Scientist: The target is an NADP-dependent oxidoreductase domain-containing protein from Clostridia: MNEKKFGFGCMRMPVMEPGNQTSFDYDKIEKLFDTFLERGFTYFDTAYTYHGYHAEEAVKKALVERHPRDSFELATKMPLRDFKDEEDLEKIFNEQLNNCGVKYFDFYLLHNMGHNVYAKCEKFHAFSFVQKKKSEGYIKNVGMSFHDVPALLEEILKKYGDCIDFLQLQINYIDWEQPNVQSRKCLEIANKYNKPVIVMEPCKGGTLINVPEAALSLMKGYNSEAWVMYKRSN

The starting nanobody, numbered sequentially along its chain, is: QVQLVESGGGLVQAGGSLRLSCAASGFTFSTGKAYWYRQAPGKEREWVAAIIFVLRRTEYADSVKGRFTISRDNAKNTVYLQMNSLKPEDTAVYYCYVFKGSSYWGQGTQVTVSA

The two are predicted to dock like this:
């Protein structure tokens, strides 16, 4: 986690029909995944909710069943926004292991962290749940994708920082060189609490930016629209 | 083996209603996900509705929101699609879909909506 790496984001995998997010183009997906691994990259990011709730099963078919388990790092995310009771934690976690065809996740995220999801995390004891799964060997690294104001991020890290190994942040840039005010404050808080950051789809006013040269070369022969980038945090 | 059998299709006048059923064997609808798709003549199959069992969530294509409802009956191991306010453009073969290690499609049931 302490090195600059590029991840493959599975939110926008190739499909046969643009209006049908479940019509996977497996030939293209497999070529992209194979090329990504051949170029020495290993991080794959998916979620329970991506591609009409089909993304995890597509990753099983195109990645997990086709490559040695220790040749890649798999990240997925718990869809807490839709949870209604505490037993949903165990049911969804076990479903995700089966959907992906794995016995453990390298990275597991509390998805779409913000005021509403945080309230559910506290109500259903999600932080202790994921720590238990980590201690049992089902999760190597626990994180959260954070999508709210910096003050909330600091509140969560002050109270639950010992439960969180890393953050996933979207970083928006001003003038292609600086993060905007909200992004800068979240990065500063992450550094303050010593949390490594995975940068998801960096953008300027909603536009994807700063794809590194090596990643651009990798993608020229393939129409991949999603990249998970991360920045090393001290 | 997983088998999916759709029923309940037929001919109906615009503005009418139909209820489709998808009965499963070899698969339980208590966890996981089920879907309805449709295919009109000369078109590709398109997603219509989804039910995500543990999340107690339903999702719909924009073209059917407010008119169609997906539901299930665990005792009968059956998923339903209630179709109200039917339009001629809803005419299609409707398919039940489940993914369980492989893709499983039912044989389809014809829905025809006359003007």
């Amino acid at each position: 986690m302490n090195e600059k790496k590029f991840g493959f984001g599975c939110m926008r995998m190739p499909v046969m029909e643009p209006g049908n997010q479940t019509s996977f183009d497996y030939d293209k997906i497999e070529k992209l995944f194979d090329t990504f691994l051949e170029r020495g990259f290993t991080y794959f990011d998916t979620a329970y909710t991506y591609h009409g709730y089909h993304a995890e099963e597509a990753v099983k078919k195109a990645l997990v069943e086709r490559h040695p388990r220790d040749s890649f790092e798999l990240a997925t995310k718990m869809p807490l926004r839709d949870f209604k009771d505490e037993e949903d934690l165990e049911k969804i976690f076990n479903e995700q292991l089966n959907n992906c065809g794995v016995k453990y996740f390298d990275f597991y995220l509390l998805h779409n962290m913000g005021h509403n999801v945080y309230a559910k995390c506290e109500k259903f004891h999600a932080f202790s749940f994921v720590q238990k799964k980590k201690s049992e060997g089902y999760i190597k690294n626990v994180g959260m994708s954070f999508h709210d104001v910096p003050a909330l991020l600091e509140e969560i890290l002050k109270k639950y920082g010992d439960c969180i190994d890393f953050l996933q942040l979207q970083i928006n840039y001003i003038d292609w060189e600086q993060p905007n005010v909200q992004s800068r404050k979240c990065l500063e808080i992450a550094n303050k609490y010593n949390k490594p950051v995975i940068v998801m789809e960096p953008c300027k006013g909603g536009t994807l930016i700063n794809v590194p040269e090596a990643a651009l070369s990798l993608m020229k022969g393939y129409n991949s629209e999603a990249w998970v980038m991360y920045k090393r945090s001290n | 083996q997983v088998q999916l059998v759709e029923s309940g299709g037929g001919l109906v006048q615009a503005g009418g209603s139909l209820r489709l059923s998808c009965a499963a064997s070899g698969f339980t609808f208590s966890t996981g996900k089920a879907y309805w798709y449709r295919q009109a003549p000369g078109k590709e199959r398109e997603w219509v509705a989804a039910i995500i069992f543990v999340l107690r969530r339903t999702e719909y294509a924009d073209s059917v929101k407010g008119r169609f409802t997906i539901s299930r009956d665990n005792a009968k191991n059956t998923v339903y699609l209630q179709m109200n306010s039917l339009k001629p453009e809803d005419t299609a073969v409707y398919y039940c879909y489940v993914f369980k290690g492989s893709s499983y499609w039912g044989q389809g049931t014809q829905v025809t909506v006359s003007a």

Colleague: All the structures and binding effects here are inferred by computation rather than observed in an experiment.

Scientist: What does V54G/L55T do in the binder's CDR2?

Colleague: It underperforms the starting template in silico by a wide margin. Binder V54 rests against target D88, K91 and I92, while L55 nestles among target Y48, P79, D82, F83 and I92. With glycine and threonine there, the model cannot place the binder reliably. Losing hydrophobic bulk is a plausible cause, though the two effects can't be separated.

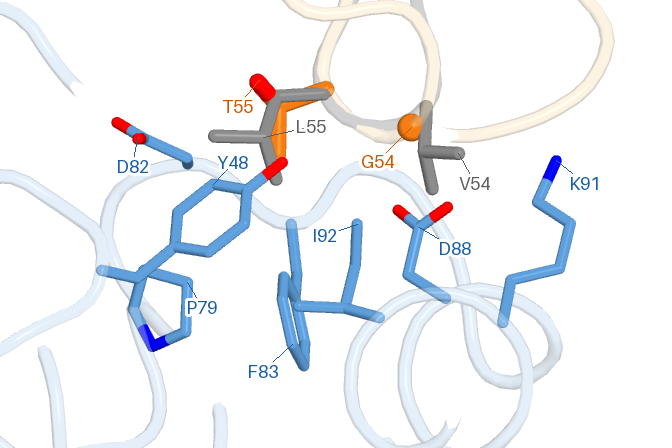
V54G/L55T near target Y48, F83, K91 and I92, with old side chains gray, new ones orange and target residues blue. In every panel, a dashed line is a polar contact in that particular model; the text follows the consensus of the predictions, so the two can differ.

Scientist: And K33R, in CDR1?

Colleague: That is predicted to be neutral, so the template stays. Arginine preserves the lysine's contact with target Y53 and its salt bridge to target E95. It adds a hydrogen bond to the Y53 backbone, for no apparent gain.

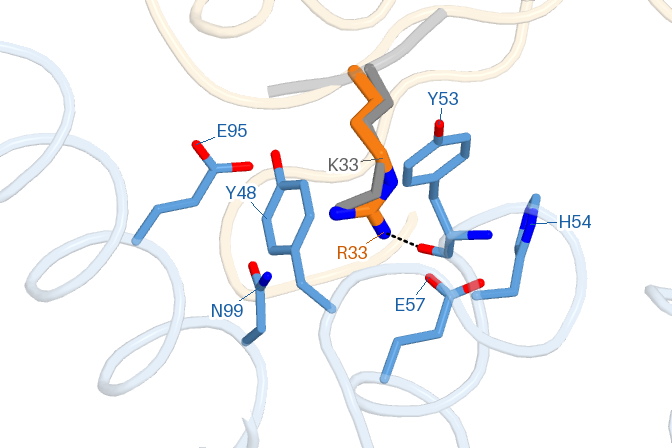
K33R with target Y53, H54, E57 and E95.

Scientist: What about G32D next door?

Colleague: Predicted affinity decreases. The glycine only grazes target E95, and aspartate finds no stable partner. Putting a negative charge near that glutamate may be unfavorable, or the loop may need glycine's flexibility.

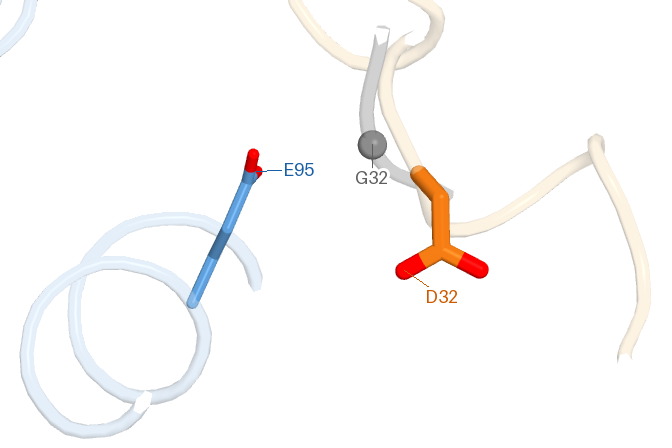
G32D beside target E95.

Scientist: How does I52E fare in CDR2?

Colleague: It ranks far worse. The isoleucine lies against target Y48 and Y53, and with glutamate no dependable binding pose emerges. Those aromatic rings probably need a hydrophobic neighbor, since burying a charge against them would be costly.

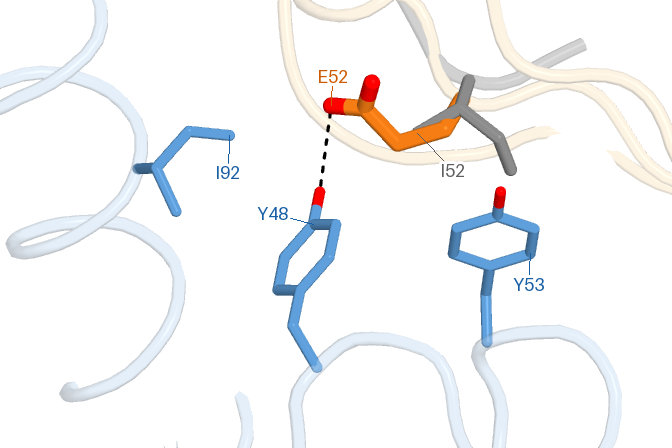
I52E with target Y48, Y53 and I92.

Scientist: Suppose it is I52L/F99Y, changing both CDR2 and CDR3?

Colleague: This candidate outperforms the template in silico and replaces it. Binder L52 keeps the contact with target Y53, although it loses Y48, and binder L55 slips off target P79. Like the phenylalanine, binder Y99 leans on target E57, but it also touches target N99 and hydrogen bonds to its backbone. That bond is an appealing explanation, but neither mutation is assessed alone.

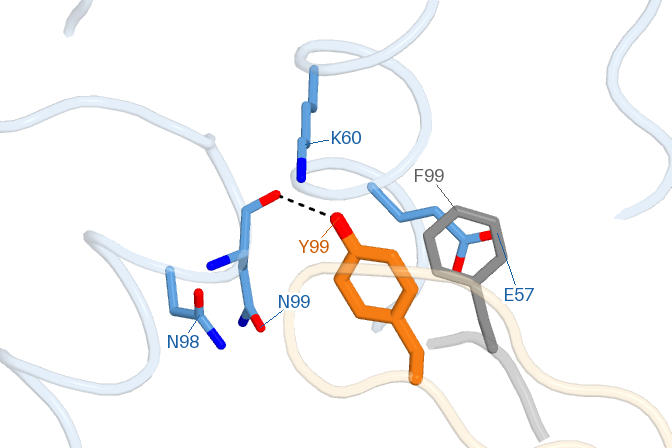
The F99Y mutation with target E57, K60, N98 and N99.

Scientist: What happens with R57K in CDR2?

Colleague: Predicted affinity increases, and K57 joins the template. Both side chains hydrogen bond to target Y53 and lie against target D82, forming a salt bridge with it. Elsewhere, binder K33 stops packing against Y53. These contacts don't explain the gain.

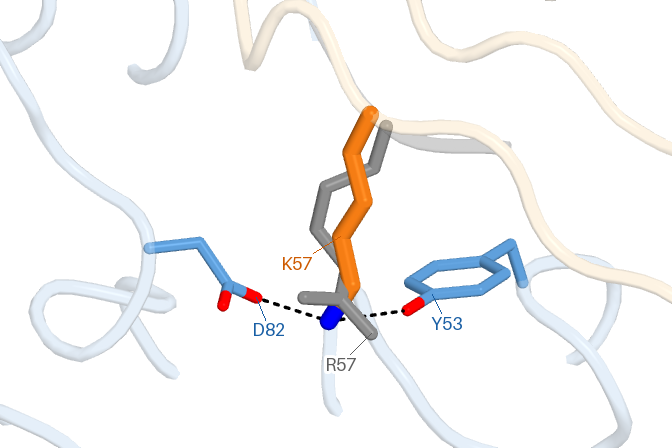
R57K with target Y53 and D82.

Scientist: How does K33R do on this template?

Colleague: Here it is predicted to be deleterious. Arginine retains the lysine's hydrogen bond to the target Y53 backbone, and adds packing on that residue and a salt bridge to target E57. However, binder Y35 loses its own bond to the Y53 backbone, and binder V54 parts from target D88. The larger side chain may disturb its neighbors.

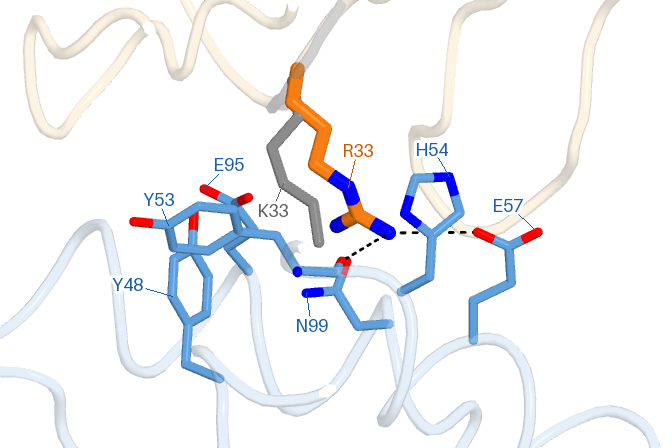
K33R with target Y48, Y53, H54 and E57.

Scientist: What about E59Q, which removes a charge from CDR2?

Colleague: The binder becomes less likely to bind, by the model. Glutamine still touches target Y53 but lacks the glutamate's hydrogen bond to it. Binder Y35 also loses a bond to the target G52 backbone, while binder K33 gains contact with target Y48. A carboxylate may be the better acceptor for the Y53 hydroxyl.

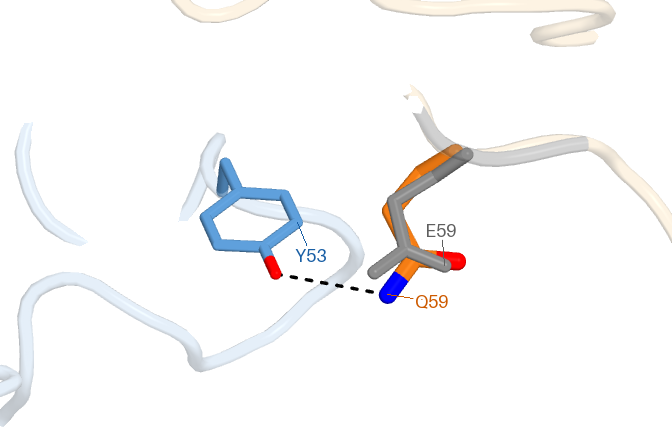
E59Q beside target Y53.

Scientist: And Y35S, in CDR1?

Colleague: It ranks worse. The tyrosine sits against target H54 and hydrogen bonds to the backbone of target G52 and Y53, whereas serine hardly reaches H54. Binder K33 picks up target H54 and E57, but binder E59 loses its bond to Y53. Serine seems to offer too little in place of the ring.

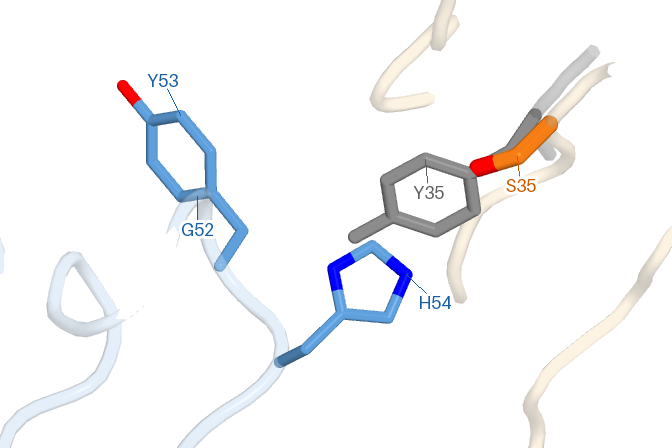
Y35S with target G52, Y53 and H54.

Scientist: What comes of L55I/Y97R, in CDR2 and CDR3?

Colleague: The pair underperforms in silico. Binder I55 keeps target D82, F83 and I92, but loses the leucine's contact with Y48 and its backbone hydrogen bond to K84. Binder R97 trades the tyrosine's hydrogen bond to target E57 for a salt bridge. In the framework, binder E46 comes close to the like-charged target E17, and two backbone hydrogen bonds disappear. Either mutation could be responsible.

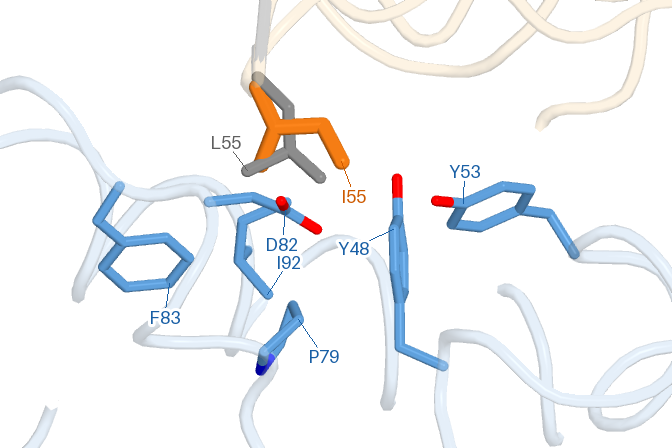
The L55I mutation with target Y48, D82, F83 and I92.

Scientist: How about Y35D?

Colleague: It is predicted to be beneficial, and is carried forward. Aspartate gives up the tyrosine's packing and its bonds to the target backbone, but hydrogen bonds directly to target H54, and binder K33 settles against that histidine too. The gain comes despite lost hydrogen bonds from binder framework residues Y37, E44 and R45. Serine also frees up space yet ranks worse, so the carboxylate's pairing with H54 probably matters.

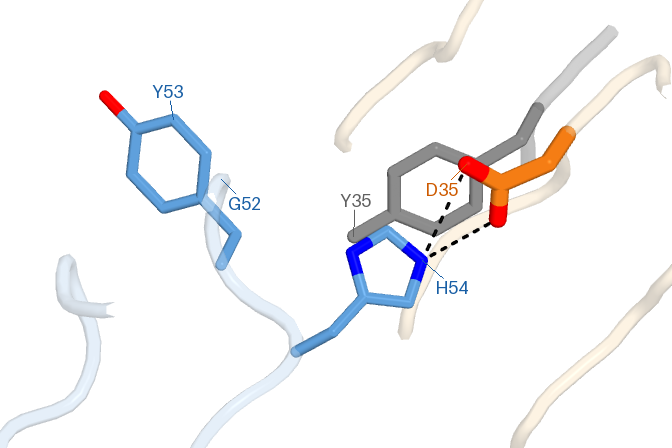
Y35D with target G52, Y53 and H54.

Scientist: What does G32V do?

Colleague: It lowers predicted affinity. In this template the glycine backbone hydrogen bonds to target E95, which valine merely brushes. Binder K33 leaves target H54 and forms a salt bridge with E95. With both aspartate and valine unfavorable, I suspect this part of CDR1 has little tolerance for a side chain.

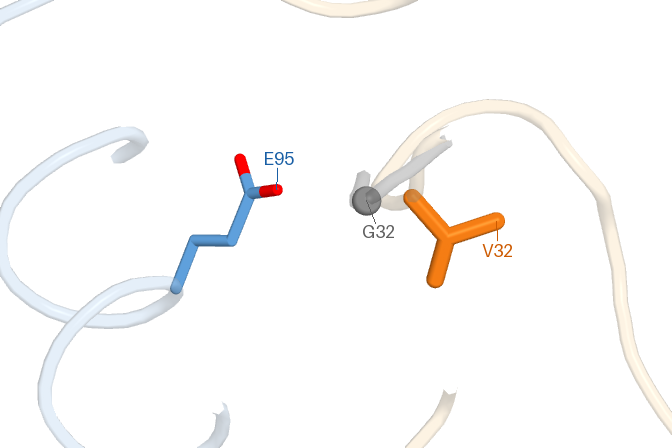
G32V beside target E95.

Scientist: And T31Y, one position earlier in CDR1?

Colleague: It ranks about level with the template, which is retained. Threonine makes only glancing contact with target E95, while tyrosine lies against both K91 and E95 on the target helix. Extra contact with these charged side chains seems to add little.

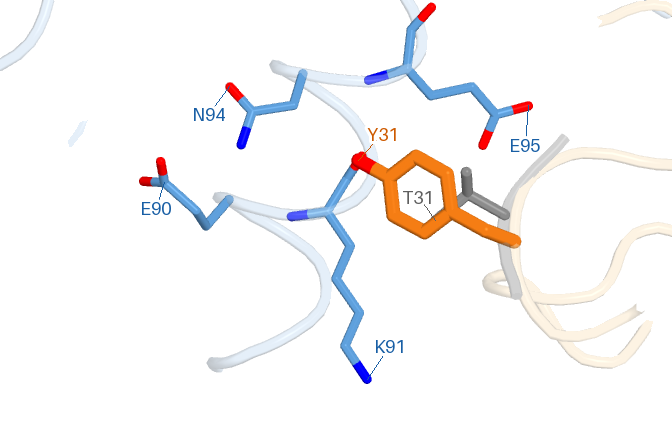
T31Y with target E90, K91, N94 and E95.

Scientist: What about V54I in CDR2?

Colleague: Predicted affinity is essentially unchanged, and valine stays. Isoleucine keeps target K91 and I92 and exchanges D88 for E95, while the binder L55 backbone gains a hydrogen bond to target K84. The site appears to accept either branched hydrophobic residue.

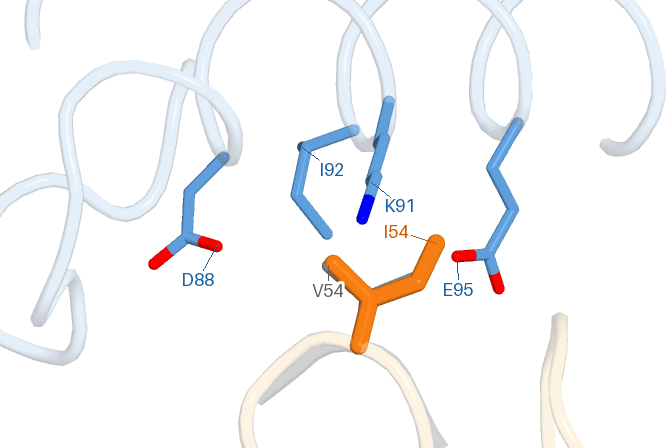
V54I with target D88, K91, I92 and E95.

Scientist: How does L55I/K57Y compare?

Colleague: It is much less likely to bind, by the model. Binder I55 shifts from target Y48 to Y53, keeping its other packing partners. Binder Y57 touches Y53 but gives up the lysine's hydrogen bond to it, along with all contact with target D82, including the salt bridge. Binder K33 also loses its bond to the Y53 backbone. The missing positive charge is a reasonable suspect, but L55I may contribute.

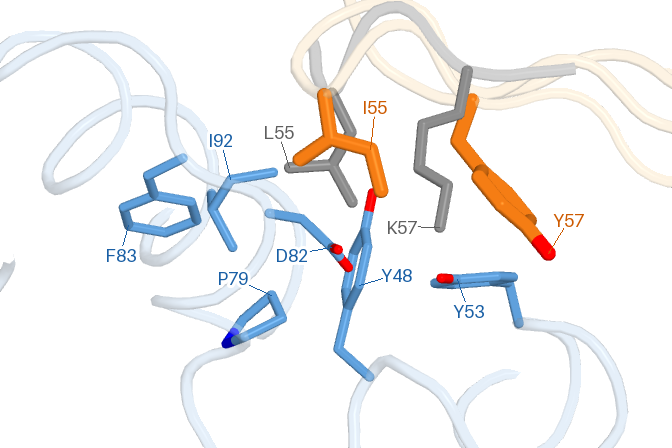
L55I/K57Y with target Y48, Y53, D82, F83 and I92.

Scientist: And K33R, with D35 now in the binder?

Colleague: This time it outperforms the template in silico and is adopted. Arginine keeps the lysine's bond to the target Y53 backbone and its packing on H54. It gives up packing on Y53, but adds a hydrogen bond to H54 and a salt bridge to target E57. Binder W47 also gains contact with H54, and binder K57 with Y53.

Only Y35D separates this template from the one where K33R is deleterious. The E57 salt bridge forms in both cases, so it can't be the whole explanation. Aspartate may give arginine the room and the neighboring negative charge it needs to engage H54.

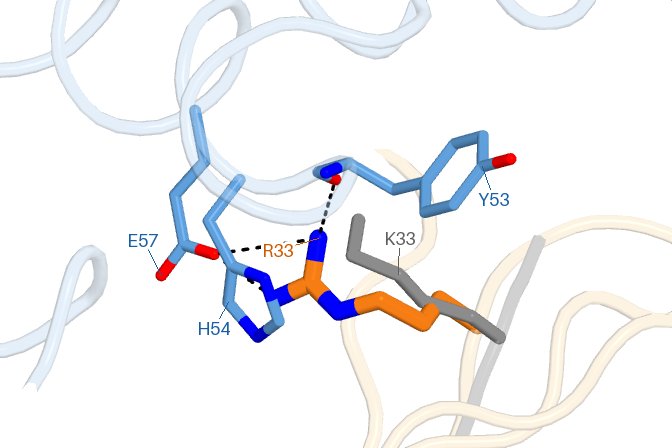
K33R with target Y53, H54 and E57.

Scientist: What is the effect of V54L/Y99L?

Colleague: Predicted affinity decreases sharply. Binder L54 keeps target I92 and reaches E95, but loses D88 and K91. Binder L99 touches target H54 and E57, yet loses both the packing and the hydrogen bond with target N99. Binder R33's salt bridge to E57 breaks as well. The damage can't be assigned to just one mutation.

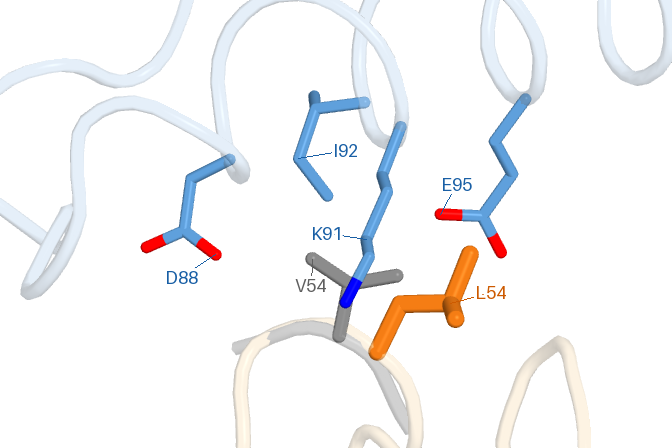
The V54L mutation with target D88, K91, I92 and E95.

Scientist: Which design comes out best overall?

Colleague: The one carrying K33R/Y35D/I52L/R57K/F99Y, which ranks far better than the start and has a confidently predicted interface: QVQLVESGGGLVQAGGSLRLSCAASGFTFSTGRADWYRQAPGKEREWVAAILFVLRKTEYADSVKGRFTISRDNAKNTVYLQMNSLKPEDTAVYYCYVYKGSSYWGQGTQVTVSA

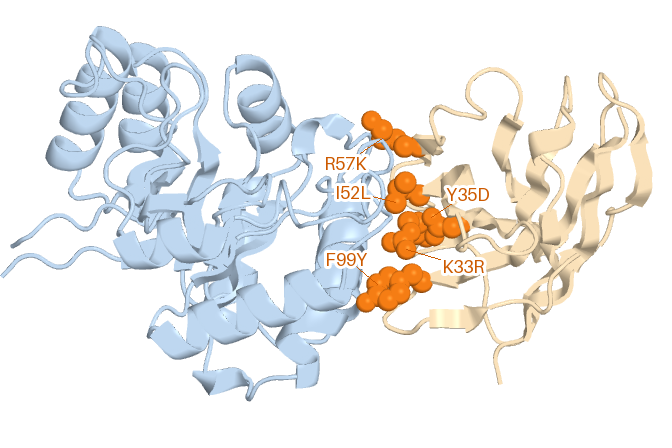
The whole final complex, with the target pale blue, the binder pale orange and side chains that differ from the start as orange spheres.

Scientist: So what does this target want from a binder?

Colleague: The predictions favor a hydrophobic CDR2 patch bordered by well-matched polar groups. That means binder L52 against target Y48 and Y53, valine or isoleucine at binder position 54 against target K91 and I92, and binder L55 among target Y48, F83 and I92. Around the patch, they favor binder K57 pairing with target D82, and binder E59 beside target Y53. Binder R56 supplies a further salt bridge to target D85, though it is never varied.

In CDR1, they favor a glycine at 32 and the combination of R33 and D35 around target H54, with R33 reaching target E57. In CDR3, the preferred design has binder Y97 hydrogen bonding to target E57 and K61, and binder Y99 to the target N99 backbone, although those positions are only changed in pairs with others.

The predictions argue against an acid at binder position 52, aspartate or valine at 32, serine at 35 and glutamine at 59. They also disfavor shrinking 54 and 55 together, the pairs containing L55I, and V54L/Y99L. Arginine at 33 is favored only once aspartate occupies 35.